Q: The target is a metallophosphoesterase from Alphaproteobacteria.

Target sequence: MTVFFTGDTHFGDHRTINIQKRPFASVAEMDTVLIERWNATVAPEDVVWHLGDVARRAADVPALLARLHGIKHLLRGNNDPDETAAATGWASVVDYAEIEVDGRRLVLCHYPFRSWNGQHKGALNLHGHSHGRLKPMPRQFDVGVDARDFAPVRLQQLLPPA

Starting nanobody, numbered sequentially along the chain: QLQLVESGGGLVQPGGSLRLSCAASGFTISSYSSAWVRQPHGKGLEYIATIEGDGGDTYYSDSVKGRFTISRDNAKNTLYLQMNSLKPEDTAMYYCARLWYEDGIRLGYKGQGTQVTVSS

Co-folded model of the target and the binder:
């Protein structure tokens, strides 16, 4: 069981190709690649924390979650309506979480923090929302697909090499 | 169904005051720690203040200490933020949040927010 992070998938959202300049010819190609890279990365028994902004249409979410590997937790973003949050397939849905992975305390929210609990003690802030455009800050990481080659990532992939 | 609804935001001049409210429904506000956080436009979230569920102890960030007061009215199931001596840098969307622990994990739920704009 491995823990992965992702965000800002925006399944079905053709606007991301124009606004975020995602390198796909169509929304259908984008969704296919997102699912393929997710399932190539995440095993069925793994855990995924999705840091929000799941899909353009809430009605698509149950079918998407059924196709995606892993036990899935949602941190709601500004584009996640109640219907997305209520979809079958989430292990939990919250706005904020503090978890521990590989001995590291993580502060998770769709939005980046300017300061966060445990920051001075080495806690990491993982977020989405910014689509790779936020100026980097120590121990703060955008895990959205625009910043992470359109695939879920492990904590070790965010940290500098040992 | 859990709901937090913030209100009381608006436009105010520097040096002015506002009182924000957060009406809680679907749970008892005094059973949980509650917090106010804010987000200036285009920037990250900033912690402001906490009131503990049990005992009612309060804590404040350095940026607001002495100017802001968090409180609650348990009979009305409502959280408050009294903001005095407002500055332009206090301009932000203000959210209230319910905080709790589940299996050693700290979790939070927030409302939709209310805008505060401090400008002449």
């Amino acid at each position: 069981m491995t823990v992965f992070f992702t965000g800002d998938t925006h399944f079905g959202d053709h606007r991301t190709i124009n606004i975020q300049k995602r390198p796909f010819a169509s929304v259908a190609e984008m969704d296919t690649v997102l699912i393929e890279r997710w399932n190539a990365t995440v095993a069925p028994e793994d855990v995924v924390w999705h840091l929000g902004d799941v899909a353009r249409r809430a009605a698509d979410v149950p079918a998407l979650l059924a196709r995606l590997h892993g036990i899935k937790h949602l941190l709601r973003g500004n584009n996640d309506p109640d219907e997305t949050a209520a979809a079958t397939g989430w292990a939990s849905v919250v706005d904020y979480a503090e978890i521990e992975v590989d001995g590291r305390r993580l502060v998770l929210c769709h939005y980046p923090f300017r300061s966060w609990n445990g920051q001075h003690k080495g806690a990491l802030n993982l977020h989405g929302h910014s689509h790779g455009r936020l100026k980097p800050m120590p121990r703060q990481f955008d895990v959205g697909v625009d910043a992470r080659d359109f695939a879920p990532v492990r904590l070790q992939q965010l940290l500098p090499p040992a | 169904q859990l709901q937090l609804v913030e209100s009381g935001g608006g436009l105010v001049q520097p040096g002015g005051s506002l009182r924000l409210s957060c009406a809680a429904s679907g749970f008892t506000i005094s059973s949980y720690s509650s917090a106010w956080v804010r987000q200036p436009h285009g920037k990250g979230l900033e912690y402001i203040a906490t009131i503990e569920g049990d005992g009612g102890d309060t804590y404040y960030s350095d940026s607001v200490k002495g100017r802001f007061t968090i409180s609650r009215d348990n009979a009305k199931n409502t959280l408050y933020l009294q903001m005095n001596s407002l500055k332009p840098e206090d301009t932000a969307m203000y959210y209230c949040a319910r905080l709790w622990y589940e299996d050693g994990i700290r979790l939070g739920y927030k409302g939709q927010g209310t805008q505060v704009t401090v400008s002449s």

A: All the structures and effects on binding discussed here come from computation, not measurement.

Q: What does G108H do in the nanobody's third binding loop, CDR3?

A: It is predicted to diminish binding sharply. The binder's Gly108 makes backbone-to-backbone hydrogen bonds with Asp95 and Tyr96 in a target strand, whereas the histidine design has no reliable bound structure. Backbones paired this closely may leave no room for a side chain, and glycine stays.

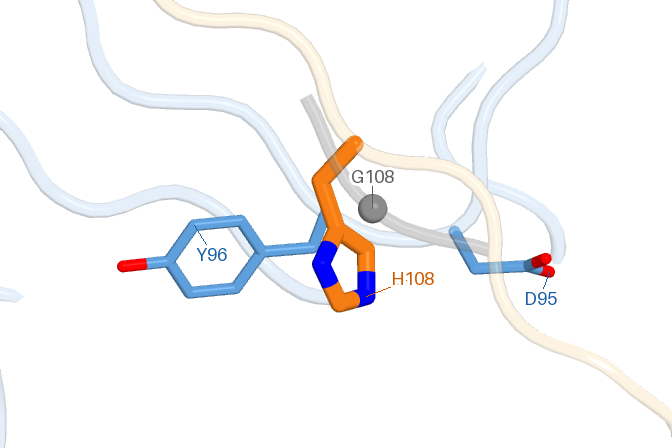
G108H beside target Asp95 and Tyr96, with the old side chain in gray, the new one in orange and target residues in blue. Throughout, dashed lines are the polar contacts of just the one model drawn; the description keeps to bonds found in a majority of the models.

Q: What about Y32S, in the first binding loop?

A: This design comes out ahead of the starting one in the prediction and becomes the best design so far. Neither the binder's Tyr32 nor the serine replacing it touches the target consistently, so the contacts do not explain the gain.

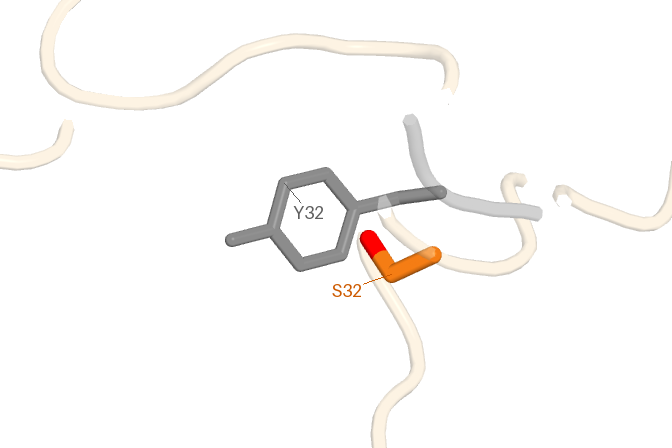
Y32S on the binder, with no target residue near enough to be drawn.

Q: With Ser32 in place, how does L99W fare near the start of CDR3?

A: It is predicted to be very harmful and is dropped. The binder's Leu99 rests against target Tyr96, but with tryptophan the nanobody cannot be placed with confidence. The double ring is probably too large for the space that leucine fills.

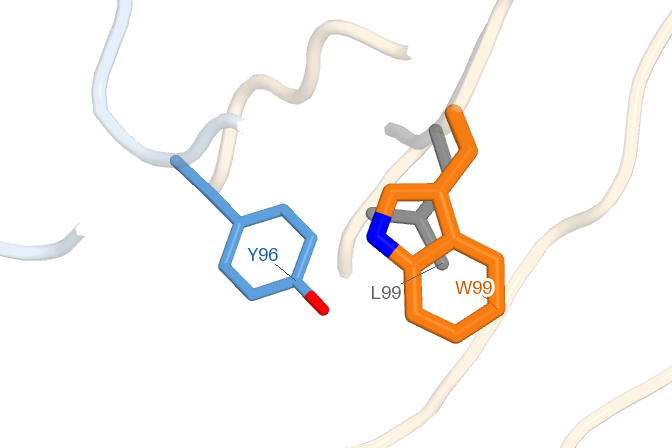
L99W shown with target Tyr96.

Q: And Y109V, at the other end of that loop?

A: This edit is predicted to boost binding, and it joins Y32S in the best design so far. The binder's Tyr109 only grazes target Arg76 and Asp95, while Val109 sits against target Val94. A compact nonpolar contact plausibly suits this spot better than a large, loosely engaged ring.

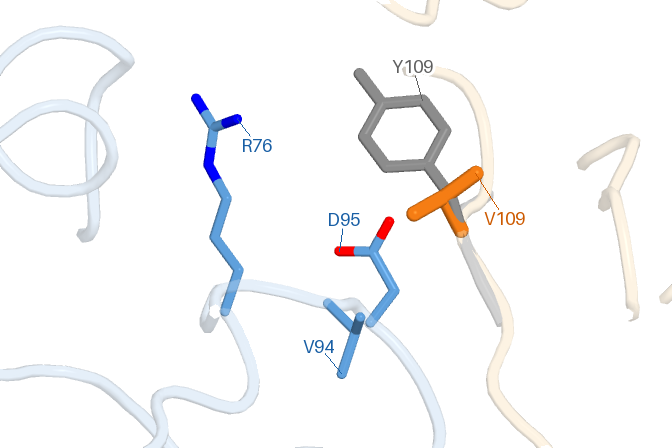
Y109V with target Arg76, Val94 and Asp95.

Q: What happens when L107G is added to those two edits?

A: The design is predicted to bind far more weakly, so leucine is kept. The binder's Leu107 lies against target Val94 and Ala97, and with glycine no dependable complex emerges. The edit removes a nonpolar side chain and may also loosen the backbone that pairs with the target strand.

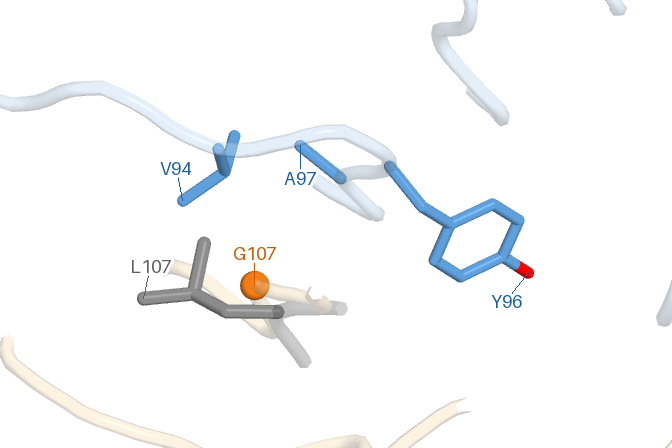
L107G with target Val94, Tyr96 and Ala97.

Q: How does G108H do now that the binder carries Ser32 and Val109?

A: It again comes out far behind in the prediction. Glycine's backbone bonds to target Asp95 and Tyr96 give way to an uncertain placement of the binder. The two retained edits do not make histidine tolerable, even with a smaller neighbor next door.

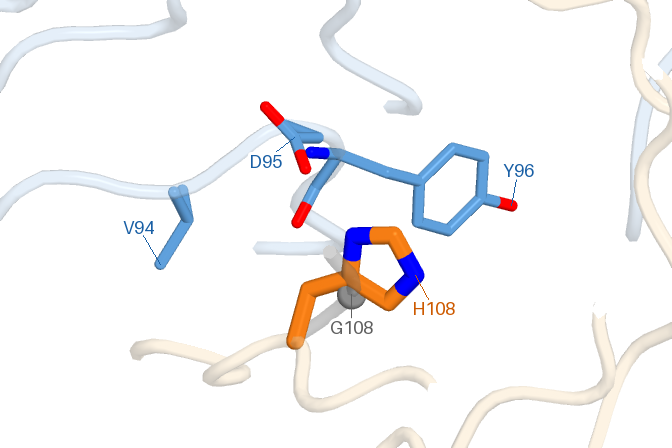
G108H with target Val94, Asp95 and Tyr96.

Q: What is the effect of R106A, also in CDR3?

A: It is far inferior by the score, and arginine stays. Both Arg106 and Ala106 on the binder touch target Glu98 and share a backbone hydrogen bond with it, so those contacts do not account for the drop. One possibility is that the long, positive side chain offers an attraction to the glutamate that alanine cannot.

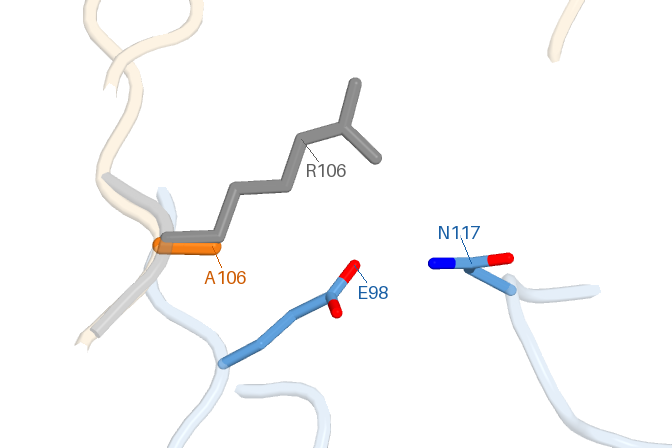
R106A with target Glu98 and Asn117.

Q: And R106K at the same position?

A: It is predicted to be harmless, but brings no gain and is not carried forward. Lysine keeps both the backbone bond and the packing with target Glu98. Since it is also long and positive, the contrast with alanine suggests that charge, length or both matter here.

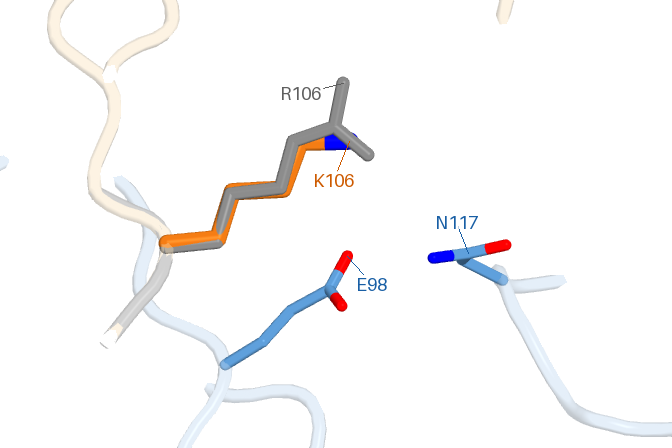
R106K with target Glu98 and Asn117.

Q: How does V109N compare with the best design so far?

A: The two come out about level in the prediction, and the binder keeps Val109. Asparagine gives up the nonpolar contact with target Val94 and forms a hydrogen bond to target Asp95. The exchange seems roughly even, as though a modestly sized side chain can make use of either target residue.

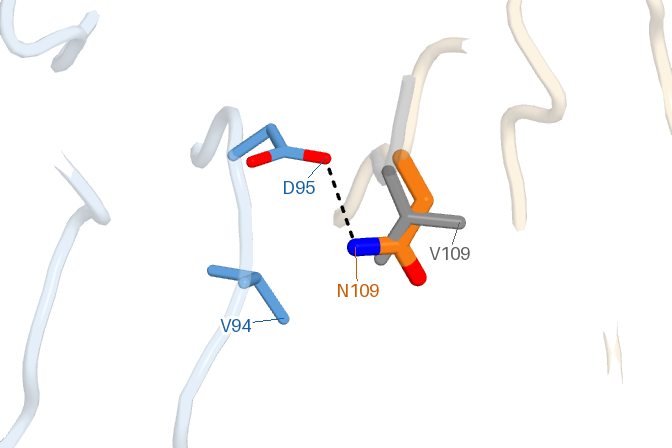
V109N with target Val94 and Asp95.

Q: What does L107V do?

A: The design is predicted to bind about as tightly as before, so leucine remains. Valine reaches the same target residues, Val94 and Ala97. Set beside the glycine result, this suggests that the position needs a nonpolar side chain but allows some freedom in its length.

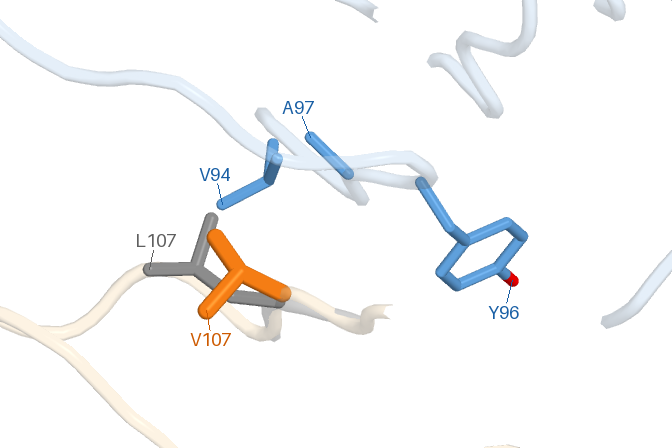
L107V with target Val94, Tyr96 and Ala97.

Q: What about W100L, earlier in CDR3?

A: It is predicted to diminish binding greatly and is set aside. In the best design so far, the binder's Trp100 only brushes target Val94, yet the leucine design has no convincing bound arrangement. So light a contact hardly explains the loss. The large ring may help to hold the loop in shape.

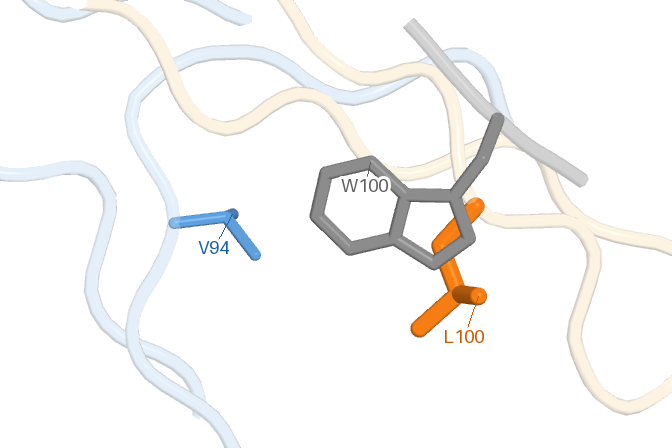
W100L with target Val94.

Q: How does G108N turn out?

A: By the score, it is far inferior to the best design so far. Where glycine bonds to the backbone of target Asp95 and Tyr96, asparagine leaves the binding mode unresolved. Asparagine can adopt some of the backbone shapes that glycine favors, but that apparently is not enough here.

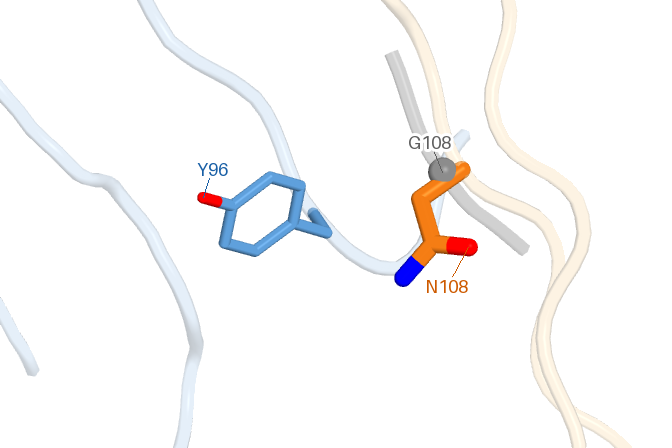
G108N laid onto the earlier design's pose, with target Tyr96.

Q: And G108M?

A: This edit is also predicted to be very harmful. With methionine, there is no trustworthy complex in which to look for glycine's backbone bonds to target Asp95 and Tyr96. A flexible nonpolar side chain fails as the polar ones do, which points toward a limit on space or backbone shape.

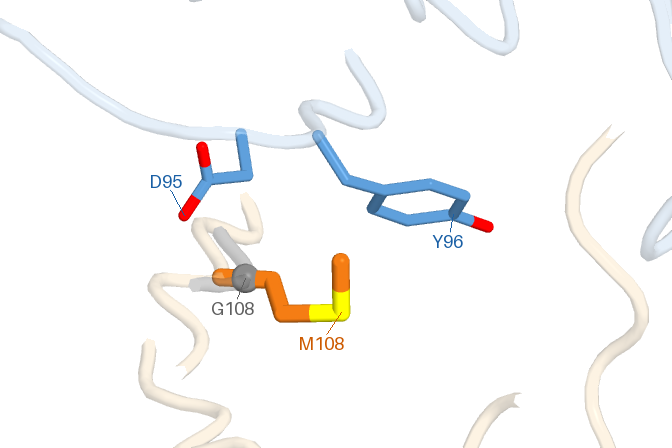
G108M with target Asp95 and Tyr96.

Q: What comes of I105F, in the middle of CDR3?

A: Predicted binding is essentially unchanged, and the edit is not kept. The binder's Ile105 leans on target Ile99, while phenylalanine touches both that residue and target Trp49. There seems to be room for a larger side chain, but the added aromatic contact brings no clear benefit.

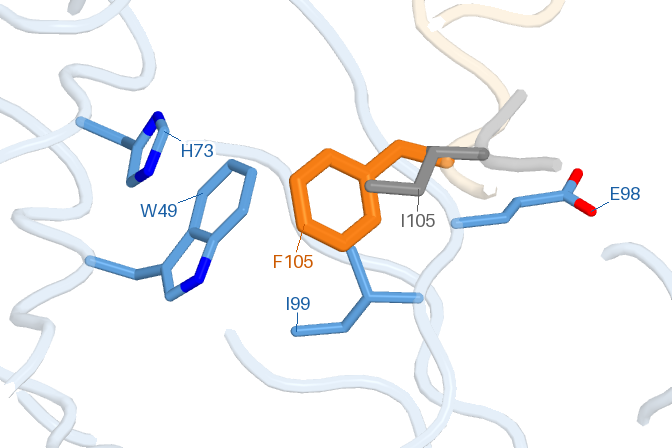
I105F with target Trp49, His73, Glu98 and Ile99.

Q: What does the prediction say about G108D?

A: The design is predicted to bind much more weakly, and glycine stays. The pairing with target Asp95 and Tyr96 is replaced by no well-defined interface. Repulsion from target Asp95 could contribute, but histidine, asparagine and methionine fail too, so the loss of glycine's small size or flexibility is the likelier cause.

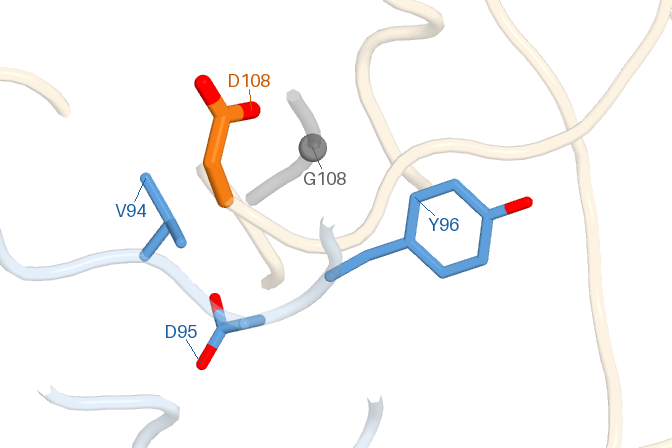
G108D laid onto the earlier design's pose, with target Val94, Asp95 and Tyr96.

Q: How does L99V fare?

A: It comes out behind in the prediction and is dropped. Unlike the binder's Leu99, the shorter valine makes no lasting contact with target Tyr96. A salt bridge appears elsewhere, between binder Arg106 and target Glu98, but evidently does not make up the difference. With tryptophan also unfavorable, leucine looks well matched to the space.

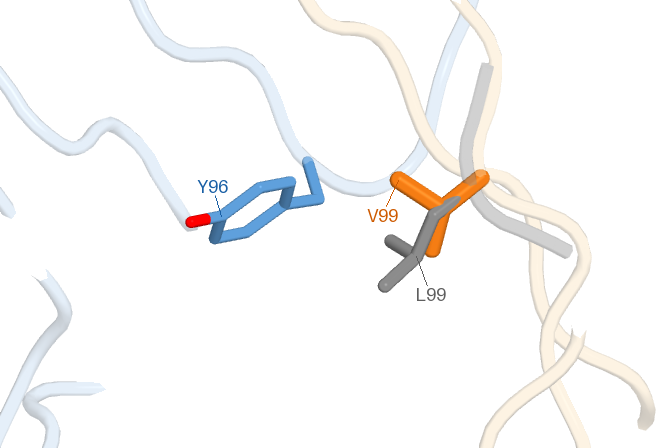
L99V with target Tyr96.

Q: What is the result of R106Q?

A: It is predicted to diminish binding, though less severely than alanine, and arginine is retained. Glutamine preserves the backbone bond and the packing with target Glu98, but carries no charge. Taken together, the edits here suggest that a long side chain helps and that a positive charge near the glutamate helps further.

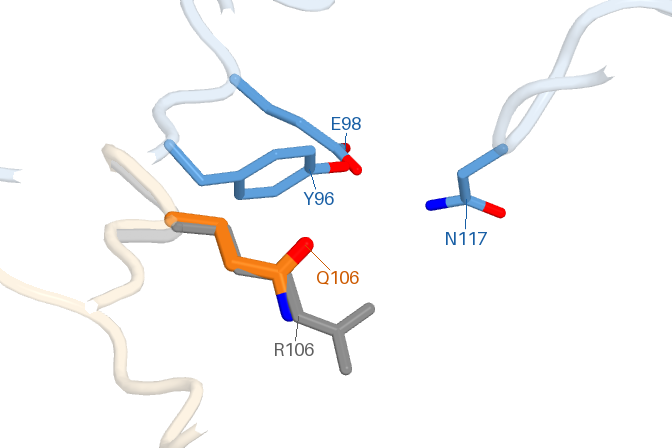
R106Q with target Tyr96, Glu98 and Asn117.

Q: And I105R?

A: This design is predicted to bind more tightly and becomes the best design so far. The binder's Arg105 rests on target Ile99 just as isoleucine does, so the contacts alone do not explain the gain. Arginine's carbon stem may preserve the packing while its charge complements nearby target Glu98, although no salt bridge is modelled between them.

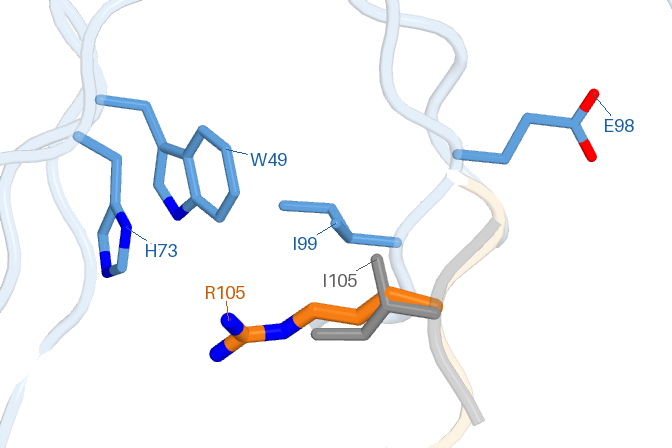
I105R with target Trp49, His73, Glu98 and Ile99.

Q: Which design is best overall?

A: The one carrying Y32S, Y109V and I105R. It comes out far ahead of the starting nanobody in the prediction, and its interface is modelled with confidence.

Final sequence: QLQLVESGGGLVQPGGSLRLSCAASGFTISSSSSAWVRQPHGKGLEYIATIEGDGGDTYYSDSVKGRFTISRDNAKNTLYLQMNSLKPEDTAMYYCARLWYEDGRRLGVKGQGTQVTVSS

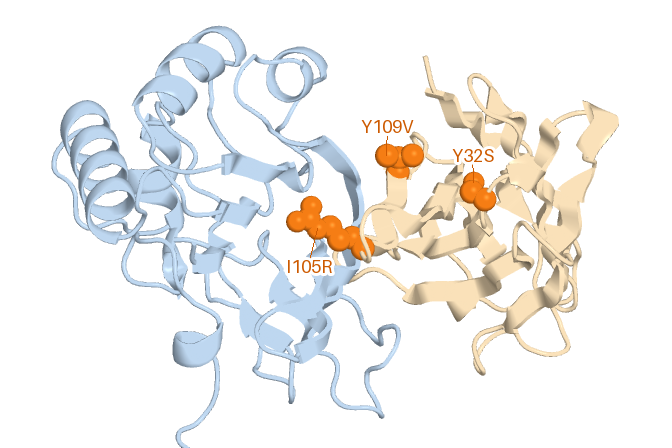
The whole final complex, with the target in pale blue, the binder in pale orange and the side chains changed by Y32S, I105R and Y109V as orange spheres.

Q: What does this target want from a binder?

A: The predictions favor a CDR3 that runs alongside the target strand from Val94 to Ile99 and pairs with its backbone. Binder Arg106 bonds to target Glu98, and binder Gly108 to target Asp95 and Tyr96, while binder Lys110 adds a hydrogen bond and packing at target Asp95. A second patch lies on a target loop. There, the binder's framework Leu45 sits against target Tyr111 and Phe113 and bonds to the backbone of target Pro112 and Arg114, and binder Glu46 forms a salt bridge with that arginine. No edit probes this patch, so its tolerance for change is unknown.

Around the paired backbone, the predictions favor leucine at binder position 99 against target Tyr96, and leucine or valine at 107 against target Val94 and Ala97. Binder position 106 does best with a long, positive side chain, and 105 with arginine over isoleucine or phenylalanine. Valine or asparagine suits 109, and serine is preferred to tyrosine at 32 despite making no steady contact.

The edits to avoid, by these predictions, are replacing the binder's Gly108, stripping the side chain from Leu107, removing the charge at Arg106, and making Leu99 bulkier or shorter. The binder's Trp100 is also best kept, however light its contact with the target appears.